Substitutions in a nanobody against the sigma factor SigV

The target was the RNA polymerase sigma factor SigV from Bacillales.

Target sequence: MNELTLVKKAIKGNRECLEELLVLHGDQLYRTAYLYVRNCEDALDVVQETSYKAFLSIGQLKNEKYFLTWLTKILINCSYDVLKKSKKELPLSNMIELTTDEREKREENLDLLEAINRLNEKHKNAIILFYFQDLSISEVAKVMKIPENTVKTFLSRGKARLKKLLGGMNYNGEKITSKSI

Starting nanobody, numbered sequentially rather than by an antibody scheme: DVQLVESGGGLVQPGGSLRLSCAASGRTFSLYQHGWFRQAPGKAREFVVAISNTGRTIDAVSLEGRFTISRDNAKNTVYLQINSLRPEDTAVYYCASSVGFGGRLYPEEDYYYYWGQGTLVTVSS

A model of the two together, with the target as the first chain:
């Protein structure tokens, strides 16, 4: 049964089809949540909350082909809810001075994931959705509920900020894998 | 969709043991986390134990380890073993289920989509 058929049935109330869809996307949901919360257990909490909210609201999805963008929006909102509960965990500067931060062995260059988390919300969301979720500009615009040109601006500004944070490393639009997570 | 049916309740003596069963319908049982909850007369429903989709378990600390959850994916069945029964364990016991991820577990009722009708356990002197 193809994914579109599963979504159609889920919209009509077939809960087992929704459960199959959630499991099918579960690893991607987890990896994306991890980019926001940077904690394994928190990322699992995000995925679980996303699953619950999807279960409550799948019948409101008007176009089955937008299932993934709809689900991703729920995931982002859940990620920020989890972050608000643990907001005191912000990686303030100089945490690198902690001996427990084994990355100190390397000259204190930010890794890409940490640099992404230092972006403001708008730039971070655009970068994550485009480069890590592999969404098109149009799909990112739909998730963020902004015009496509605004997505392009956020990507441009986000990349410029990342370049500055990472010491001038070039990012040429190549998709960044989630292998380092 | 998925239906949960509890069985195995009844009258038992204090200090005794009892095993409850929860039979699940449907094709997605192996994807689920499961929990047991109970409601004593005149009280709110409370968490007892849960088992994740990967087999990890948690229990309510106040129950002192007397309650053990297990699952049998081949039979689509969840079990609750209750040992050293006390009169305060008298309650209706409910099985609950939902899709689980990564072995994470929740004592909160809000994380469970499917609920059985319950089975009564009575512990009398």
């Amino acid at each position: 049964m193809n994914e579109l058929t599963l979504v159609k049935k889920a919209i009509k109330g077939n809960r087992e089809c929704l459960e199959e869809l959630l499991v099918l996307h579960g690893d991607q949901l987890y990896r994306t949540a991890y980019l926001y919360v940077r904690n394994c257990e928190d990322a699992l909490d995000v995925v679980q909350e996303t699953s619950y909210k999807a279960f409550l609201s799948i019948g409101q999805l008007k176009n089955e082909k937008y299932f993934l963008t709809w689900l991703t929006k729920i995931l982002i909102n859940c990620s920020y809810d989890v972050l608000k509960k643990s907001k005191k965990e912000l990686p303030l500067s100089n945490m690198i001075e902690l001996t427990t931060d084994e990355r100190e062995k390397r000259e204190e260059n930010l890794d890409l994931l940490e640099a992404i988390n230092r972006l403001n919300e708008k730039h971070k969301n655009a970068i994550i959705l485009f480069y890590f979720q592999d969404l098109s500009i149009s799909e990112v615009a739909k998730v963020m509920k902004i015009p496509e040109n605004t997505v392009k601006t956020f990507l441009s500004r986000g990349k410029a900020r990342l370049k500055k944070l990472l010491g001038g490393m070039n990012y040429n639009g190549e998709k960044i894998t989630s292998k380092s997570i | 969709d998925v239906q949960l049916v509890e069985s195995g309740g009844g009258l038992v003596q204090p200090g005794g043991s009892l095993r409850l069963s929860c039979a699940a319908s449907g094709r997605t049982f192996s994807l689920y986390q499961h929990g047991w909850f109970r409601q004593a007369p005149g009280k709110a429903r409370e968490f007892v134990v849960a088992i994740s989709n990967t087999g990890r378990t948690i229990d309510a600390v106040s129950l002192e380890g007397r309650f053990t959850i297990s699952r049998d994916n081949a039979k689509n069945t969840v079990y609750l073993q209750i040992n050293s029964l006390r009169p305060e364990d008298t309650a209706v016991y409910y099985c609950a289920s939902s899709v689980g991820f990564g072995g994470r577990l929740y004592p909160e009722e809000d994380y469970y989509y499917y609920w059985g009708q319950g089975t009564l356990v009575t512990v009398s002197s």

All structures and changes in binding come from a computed prediction of each variant's interface, not from measurement.

Trial 1. Y106F/Y113L replaced two tyrosines in the nanobody's CDR3 loop. Tyr106 had hydrogen-bonded to target Asp45 and lain against Gln48, while Tyr113 had hydrogen-bonded to target Ser51 and touched Tyr52 and Phe55. Predicted affinity was far lower than for the starting design, which was kept. The variant could not be placed reliably on the target. Losing two hydroxyl groups and an aromatic ring may have mattered, but their effects could not be separated.

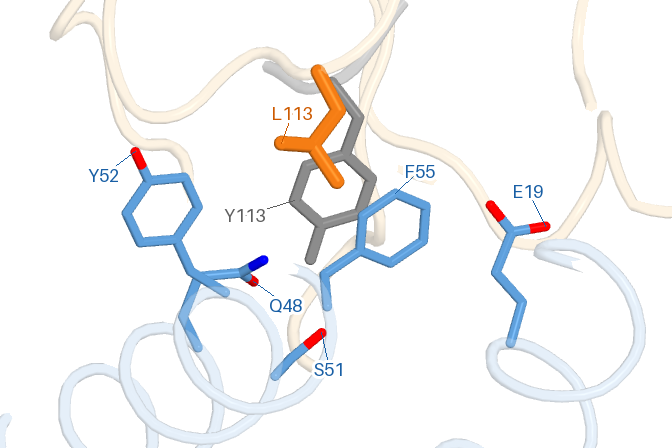
Y113L overlaid on the earlier pose, with the old side chain in gray, the new one in orange and target Glu19, Gln48, Ser51, Tyr52 and Phe55 in blue. In every panel, a dashed line is a polar contact in that particular model; the text goes by what most predictions agree on, which may be fewer bonds.

Trial 2. V99P/R104I/Y114F altered three CDR3 residues. Val99 had touched target Glu19 and made a backbone hydrogen bond to Gln48, Arg104 had formed salt bridges with target Glu41 and Asp45, and Tyr114 had touched target Arg15 and hydrogen-bonded to Glu19. The starting design again stayed, as predicted affinity was much lower. No dependable pose emerged. Each substitution removed a polar group, a plausible cost at this acidic site: proline has no backbone NH, isoleucine no charge and phenylalanine no hydroxyl.

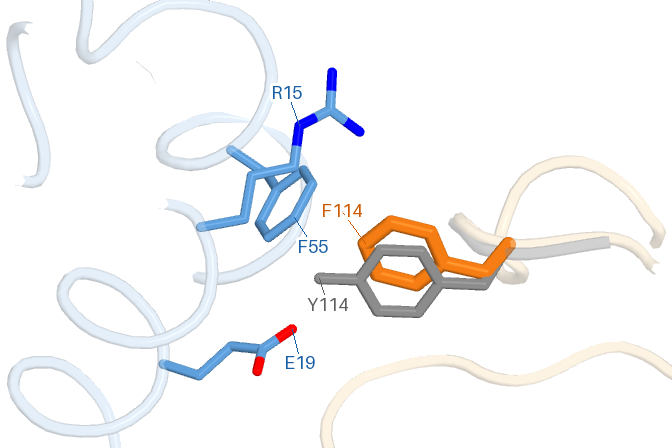
Y114F superimposed on the earlier pose beside target Arg15, Glu19 and Phe55.

Trial 3. V99L/R104K enlarged the binder's valine next to target Glu19 and exchanged the arginine that paired with target Glu41 and Asp45. Predicted affinity was higher, and this became the best design so far. Leu99 kept the valine's contacts and also reached target Leu22 and Val23, whereas Lys104 had a backbone hydrogen bond to Asp45 in place of the salt bridges. Elsewhere, binder Tyr111 and Tyr113 gained contacts, and Val2 and Thr28 lost some. The added hydrophobic packing probably helped, although neither substitution was tested alone.

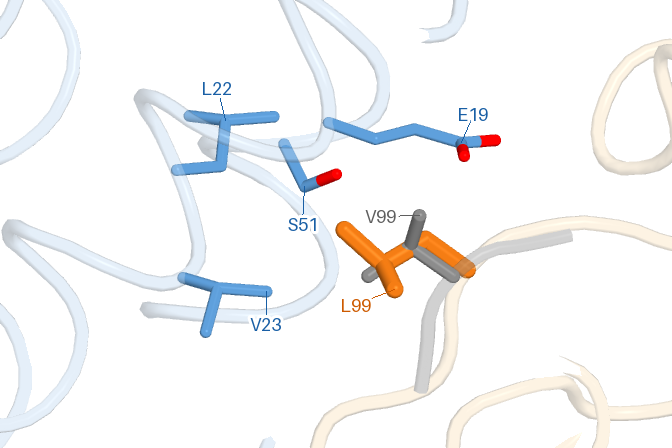
V99L among target Glu19, Leu22, Val23 and Ser51.

Trial 4. T28M/G100S changed Thr28 in CDR1, now without a steady target contact, and Gly100 in CDR3, which grazed target Gln48. Predicted affinity was about the same, and the pair was not adopted. Met28 lay against target Glu19 and Glu20, and Ser100 still only brushed Gln48. A nonpolar side chain may gain little from resting on two charged ones.

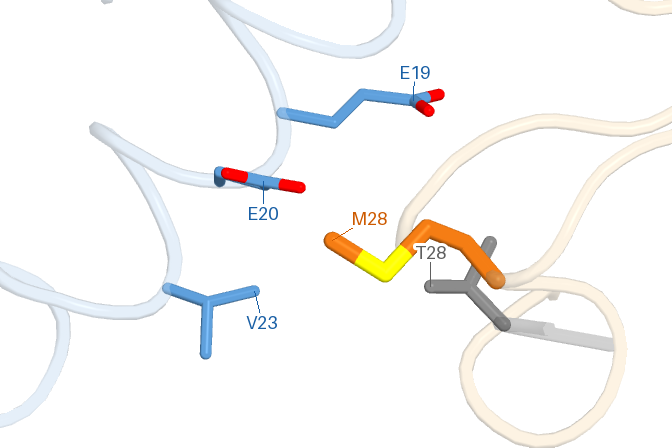
T28M beside target Glu19, Glu20 and Val23.

Trial 5. G100S/Y113F/Y114R combined the serine near target Gln48 with two more CDR3 substitutions. Tyr113 had rested on target Arg15 and Phe55, and Tyr114 had touched Arg15 and hydrogen-bonded to target Glu19. The combination gave far lower predicted affinity and was set aside. Phe113 kept Phe55 and a backbone hydrogen bond to Arg15, and Arg114 formed a salt bridge with Glu19, but neither packed against Arg15. Binder Leu99 also lost contact with target Leu22. The lost packing may have outweighed the new charge pair in this particular design, without implicating any one substitution.

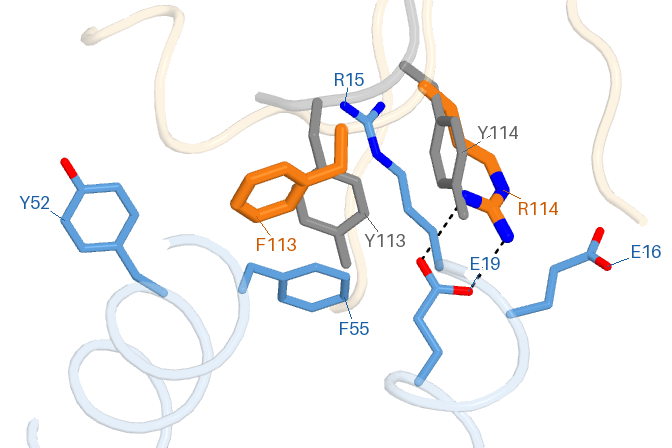
Y113F/Y114R with target Arg15, Glu16, Glu19, Tyr52 and Phe55.

Trial 6. L99K/G102N/Y111G/Y113N changed four CDR3 positions. Leu99 had touched target Glu19, Leu22 and Val23, and Gly102 had skimmed target Leu44 and Gln48. Tyr111 had engaged target Glu49 and Tyr52, and Tyr113 target Arg15 and Phe55. Predicted affinity was much lower, so the trial 3 design remained. With no trustworthy pose, the new contacts were unknown, but removing a leucine and two aromatic rings probably sacrificed much of the packing surface.

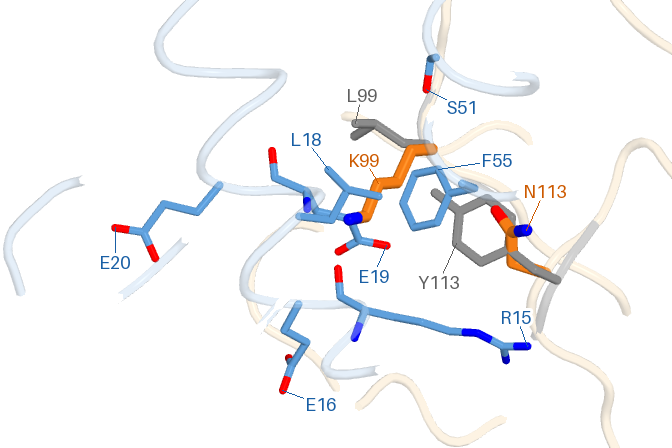
L99K/Y113N laid onto the earlier pose with target Arg15, Glu16, Leu18, Glu19, Glu20, Ser51 and Phe55.

Trial 7. L99S/G102Q/D110L/Y113D again replaced the binder's Leu99 (on target Leu22 and Val23), Gly102 (near target Leu44) and Tyr113 (on target Arg15 and Phe55), along with Asp110, which had touched target Tyr52. This variant was dropped for its far lower predicted affinity. Its position on the target was uncertain. As in trial 6, polar side chains at 99 and 113 were probably poor partners for the hydrophobic groups they faced.

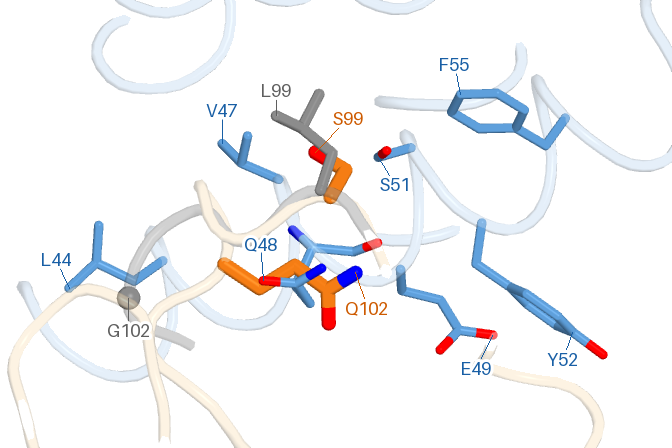
L99S/G102Q overlaid on the earlier pose with target Leu44, Val47, Gln48, Glu49, Ser51, Tyr52 and Phe55.

Trial 8. L31M/Y32R/F101L/G103P spanned CDR1 and CDR3. Tyr32 had packed against and hydrogen-bonded to target Glu19, and Phe101 had sat on target Leu22, Val47 and Ser51, with a backbone hydrogen bond to Gln48. Binder Leu31 and Gly103 had made only glancing contacts. Predicted affinity came out lower, and none of the four was kept. Arg32 scarcely met Glu19 despite its opposite charge. Leu101 gained target Val23 but lost Ser51 and the bond to Gln48, and binder Lys104 lost its backbone bond to target Asp45. The missing hydrogen bonds may together account for the decline.

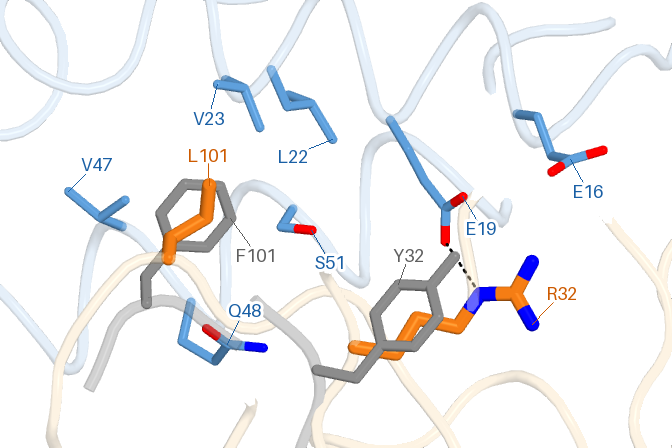
Y32R/F101L with target Glu16, Glu19, Leu22, Val23, Val47, Gln48 and Ser51.

Trial 9. Y32N/Y106D/Y113F/Y114H exchanged four binder tyrosines. Tyr32 and Tyr114 had hydrogen-bonded to target Glu19, Tyr106 had grazed target Glu49, and Tyr113 had lain on target Arg15 and Phe55. Far lower predicted affinity left the best design so far unchanged. No reliable complex was obtained. The shorter side chains at 32 and 114 may have failed to reach Glu19, and Asp106 may have been repelled by the target's nearby acids.

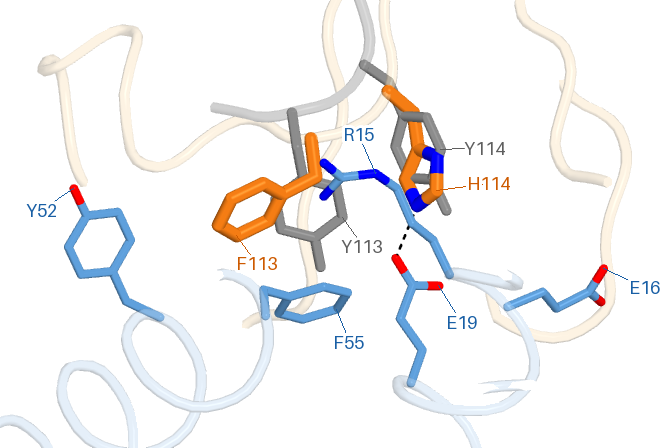
Y113F/Y114H near target Arg15, Glu16, Glu19, Tyr52 and Phe55.

Trial 10. T28M/Y32L was confined to CDR1, where Thr28 had no steady partner and Tyr32 had hydrogen-bonded to target Glu19. Predicted affinity was much lower, and the pair was discarded. The variant had no well-defined pose. Since T28M had been tolerated in trial 4, the likelier cause was Y32L, as leucine offers a carboxylate no side-chain hydrogen bond.

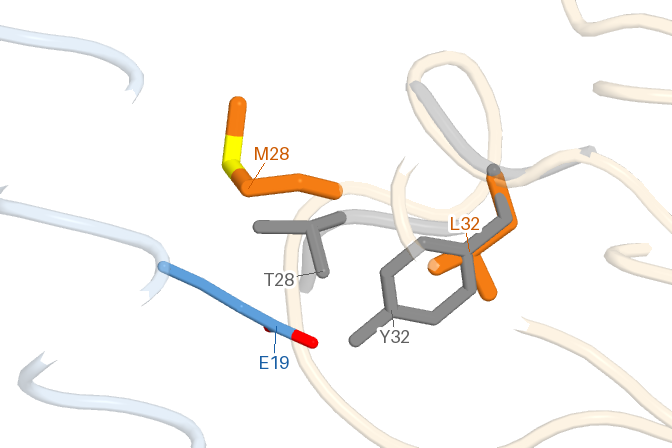
T28M/Y32L superimposed on the earlier pose beside target Glu19.

Trial 11. I58K/G100S/G102N/Y113F changed Ile58 in CDR2, which had no steady target contact, and three CDR3 residues. Both glycines had brushed target Gln48, and Tyr113 had touched target Arg15 and Phe55. With higher predicted affinity, this variant replaced the trial 3 design as the best design so far. Asn102 packed against target Leu44 and Gln48 and hydrogen-bonded to Asp45 and, through its backbone, to Gln48. Phe113 lay on target Tyr52 and Phe55, and binder Lys104 gained a salt bridge with Asp45. Lys58 and Ser100 added no contacts. Asn102 was a plausible contributor, supplying an amide where glycine had no side chain, but its effect was not isolated.

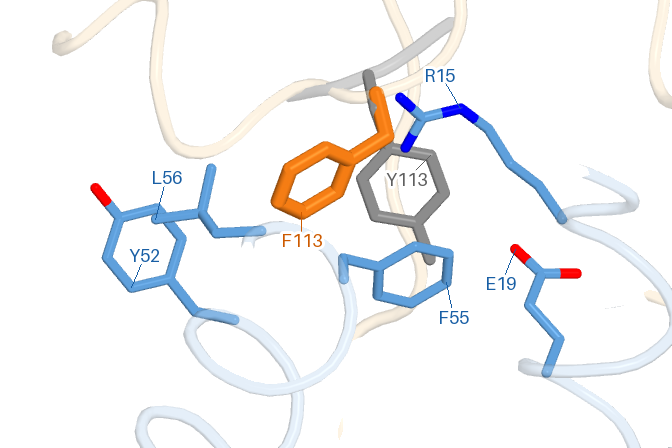
Y113F with target Arg15, Glu19, Tyr52, Phe55 and Leu56.

Trial 12. N102T/K104R/Y111R/F113L altered the new CDR3. Asn102 and Lys104 had both engaged target Asp45, Tyr111 had hydrogen-bonded to target Glu49, and Phe113 had touched target Tyr52 and Phe55. Predicted affinity proved far lower, so the trial 11 design stood. Arg104 and Arg111 formed salt bridges with Asp45 and Glu49, respectively. However, Thr102 retained only packing against target Gln48, and Leu113 lost Tyr52 while gaining a backbone bond to target Arg15. The losses at 102 and 113 seemed the likeliest explanation.

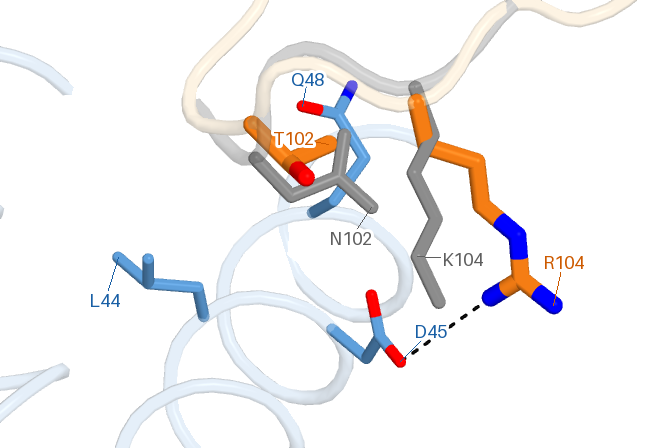
N102T/K104R beside target Leu44, Asp45 and Gln48.

Trial 13. T28M/Y32L/L105P replaced binder Thr28 and Tyr32, both now hydrogen-bonded to target Glu19, and binder Leu105, which had no steady contact. The result was much lower predicted affinity, and nothing was carried forward. The variant could not be positioned with confidence. As in trial 10, lost hydrogen bonding to Glu19 was a likely cause, though proline might also have distorted CDR3.

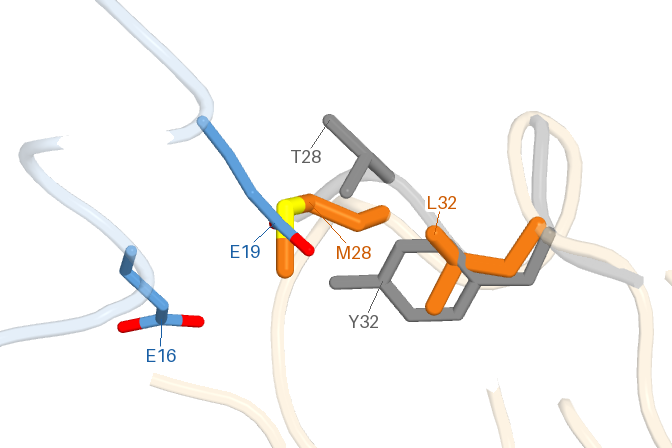
T28M/Y32L laid onto the earlier pose with target Glu16 and Glu19.

Trial 14. F101T/D110K changed binder Phe101, which had sat on target Leu22, Val47, Gln48 and Ser51, and binder Asp110, which had touched target Tyr52. Predicted affinity was essentially unchanged, and the trial 11 design was retained. Thr101 merely grazed target Val23, while Lys110 kept Tyr52 and formed a salt bridge with target Glu49. Binder Lys104 gained another with target Glu41. These charge pairs may have offset the lost ring, or Phe101 may have mattered less than its contacts suggested.

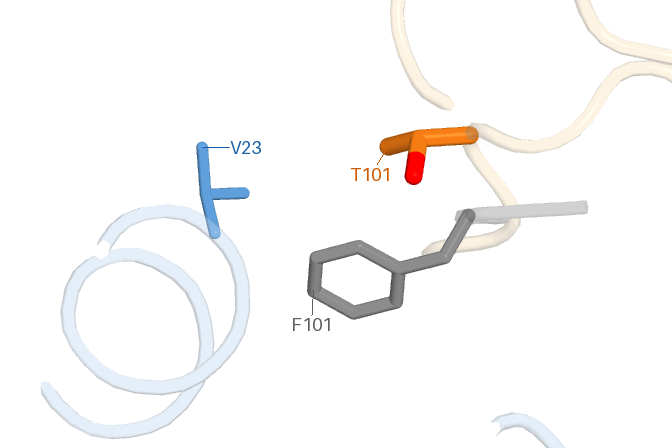
F101T near target Val23, with the old binder laid onto the new pose.

Trial 15. D110E/Y111R/Y114R altered the end of CDR3. Asp110 and Tyr111 had touched target Tyr52, and Tyr111 and Tyr114 had hydrogen-bonded to target Glu49 and Glu19, respectively. Predicted affinity was higher, and all three substitutions were kept. Arg111 formed a salt bridge with Glu49 while staying against Tyr52, Arg114 formed one with Glu19, and Glu110 only brushed Tyr52. Better charge complementarity was the probable reason. Yet the same salt bridges had appeared separately in the unsuccessful variants of trials 5 and 12, so any benefit seemed to depend on the rest of the loop, perhaps on having both Asn102 and Phe113.

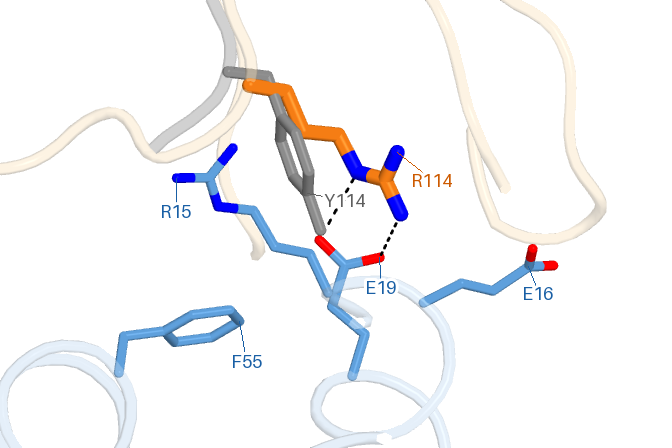
Y114R with target Arg15, Glu16, Glu19 and Phe55.

The best design overall came from trial 15 and carried I58K/V99L/G100S/G102N/R104K/D110E/Y111R/Y113F/Y114R. Its predicted affinity was far higher than that of the starting nanobody, and its interface was modelled with confidence.

Final sequence: DVQLVESGGGLVQPGGSLRLSCAASGRTFSLYQHGWFRQAPGKAREFVVAISNTGRTKDAVSLEGRFTISRDNAKNTVYLQINSLRPEDTAVYYCASSLSFNGKLYPEEERYFRWGQGTLVTVSS

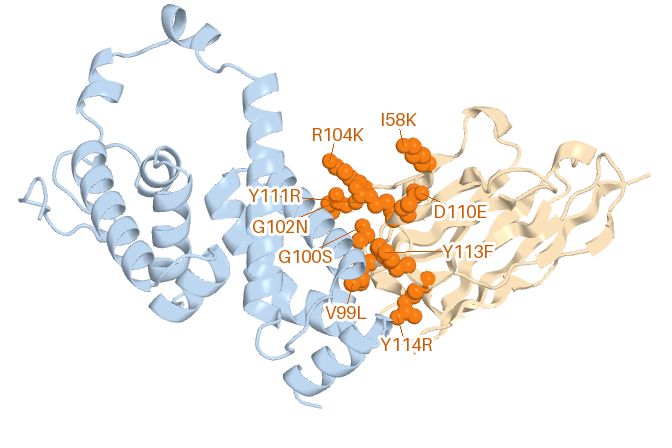
The final complex, with the target in pale blue, the binder in pale orange and side chains that differ from the start as orange spheres.

Against SigV, the predictions favored a CDR3 that combined positive charge with hydrophobic packing. Binder Lys104 paired with target Glu41 and Asp45, Arg111 with target Glu49, and Arg114 with target Glu19. A leucine at binder position 99 covered target Leu22 and Val23, and an aromatic ring at 113 met target Arg15, Tyr52, Phe55 and Leu56. An asparagine at 102 hydrogen-bonded to target Asp45, while the binder's backbone at 99, 101 and 102 held target Gln48. Binder Phe101 packed extensively but was replaceable when accompanied by D110K. From CDR1, Arg27 paired with target Glu20, and Tyr32 hydrogen-bonded to target Glu19.

The predictions disfavored every variant that replaced binder Tyr32, put proline or a polar side chain at 99, or removed the aromatic ring at 113. Added salt bridges were not enough when neighboring contacts were lost. Because every trial changed several residues, these preferences are better supported as combinations than as rules for single positions.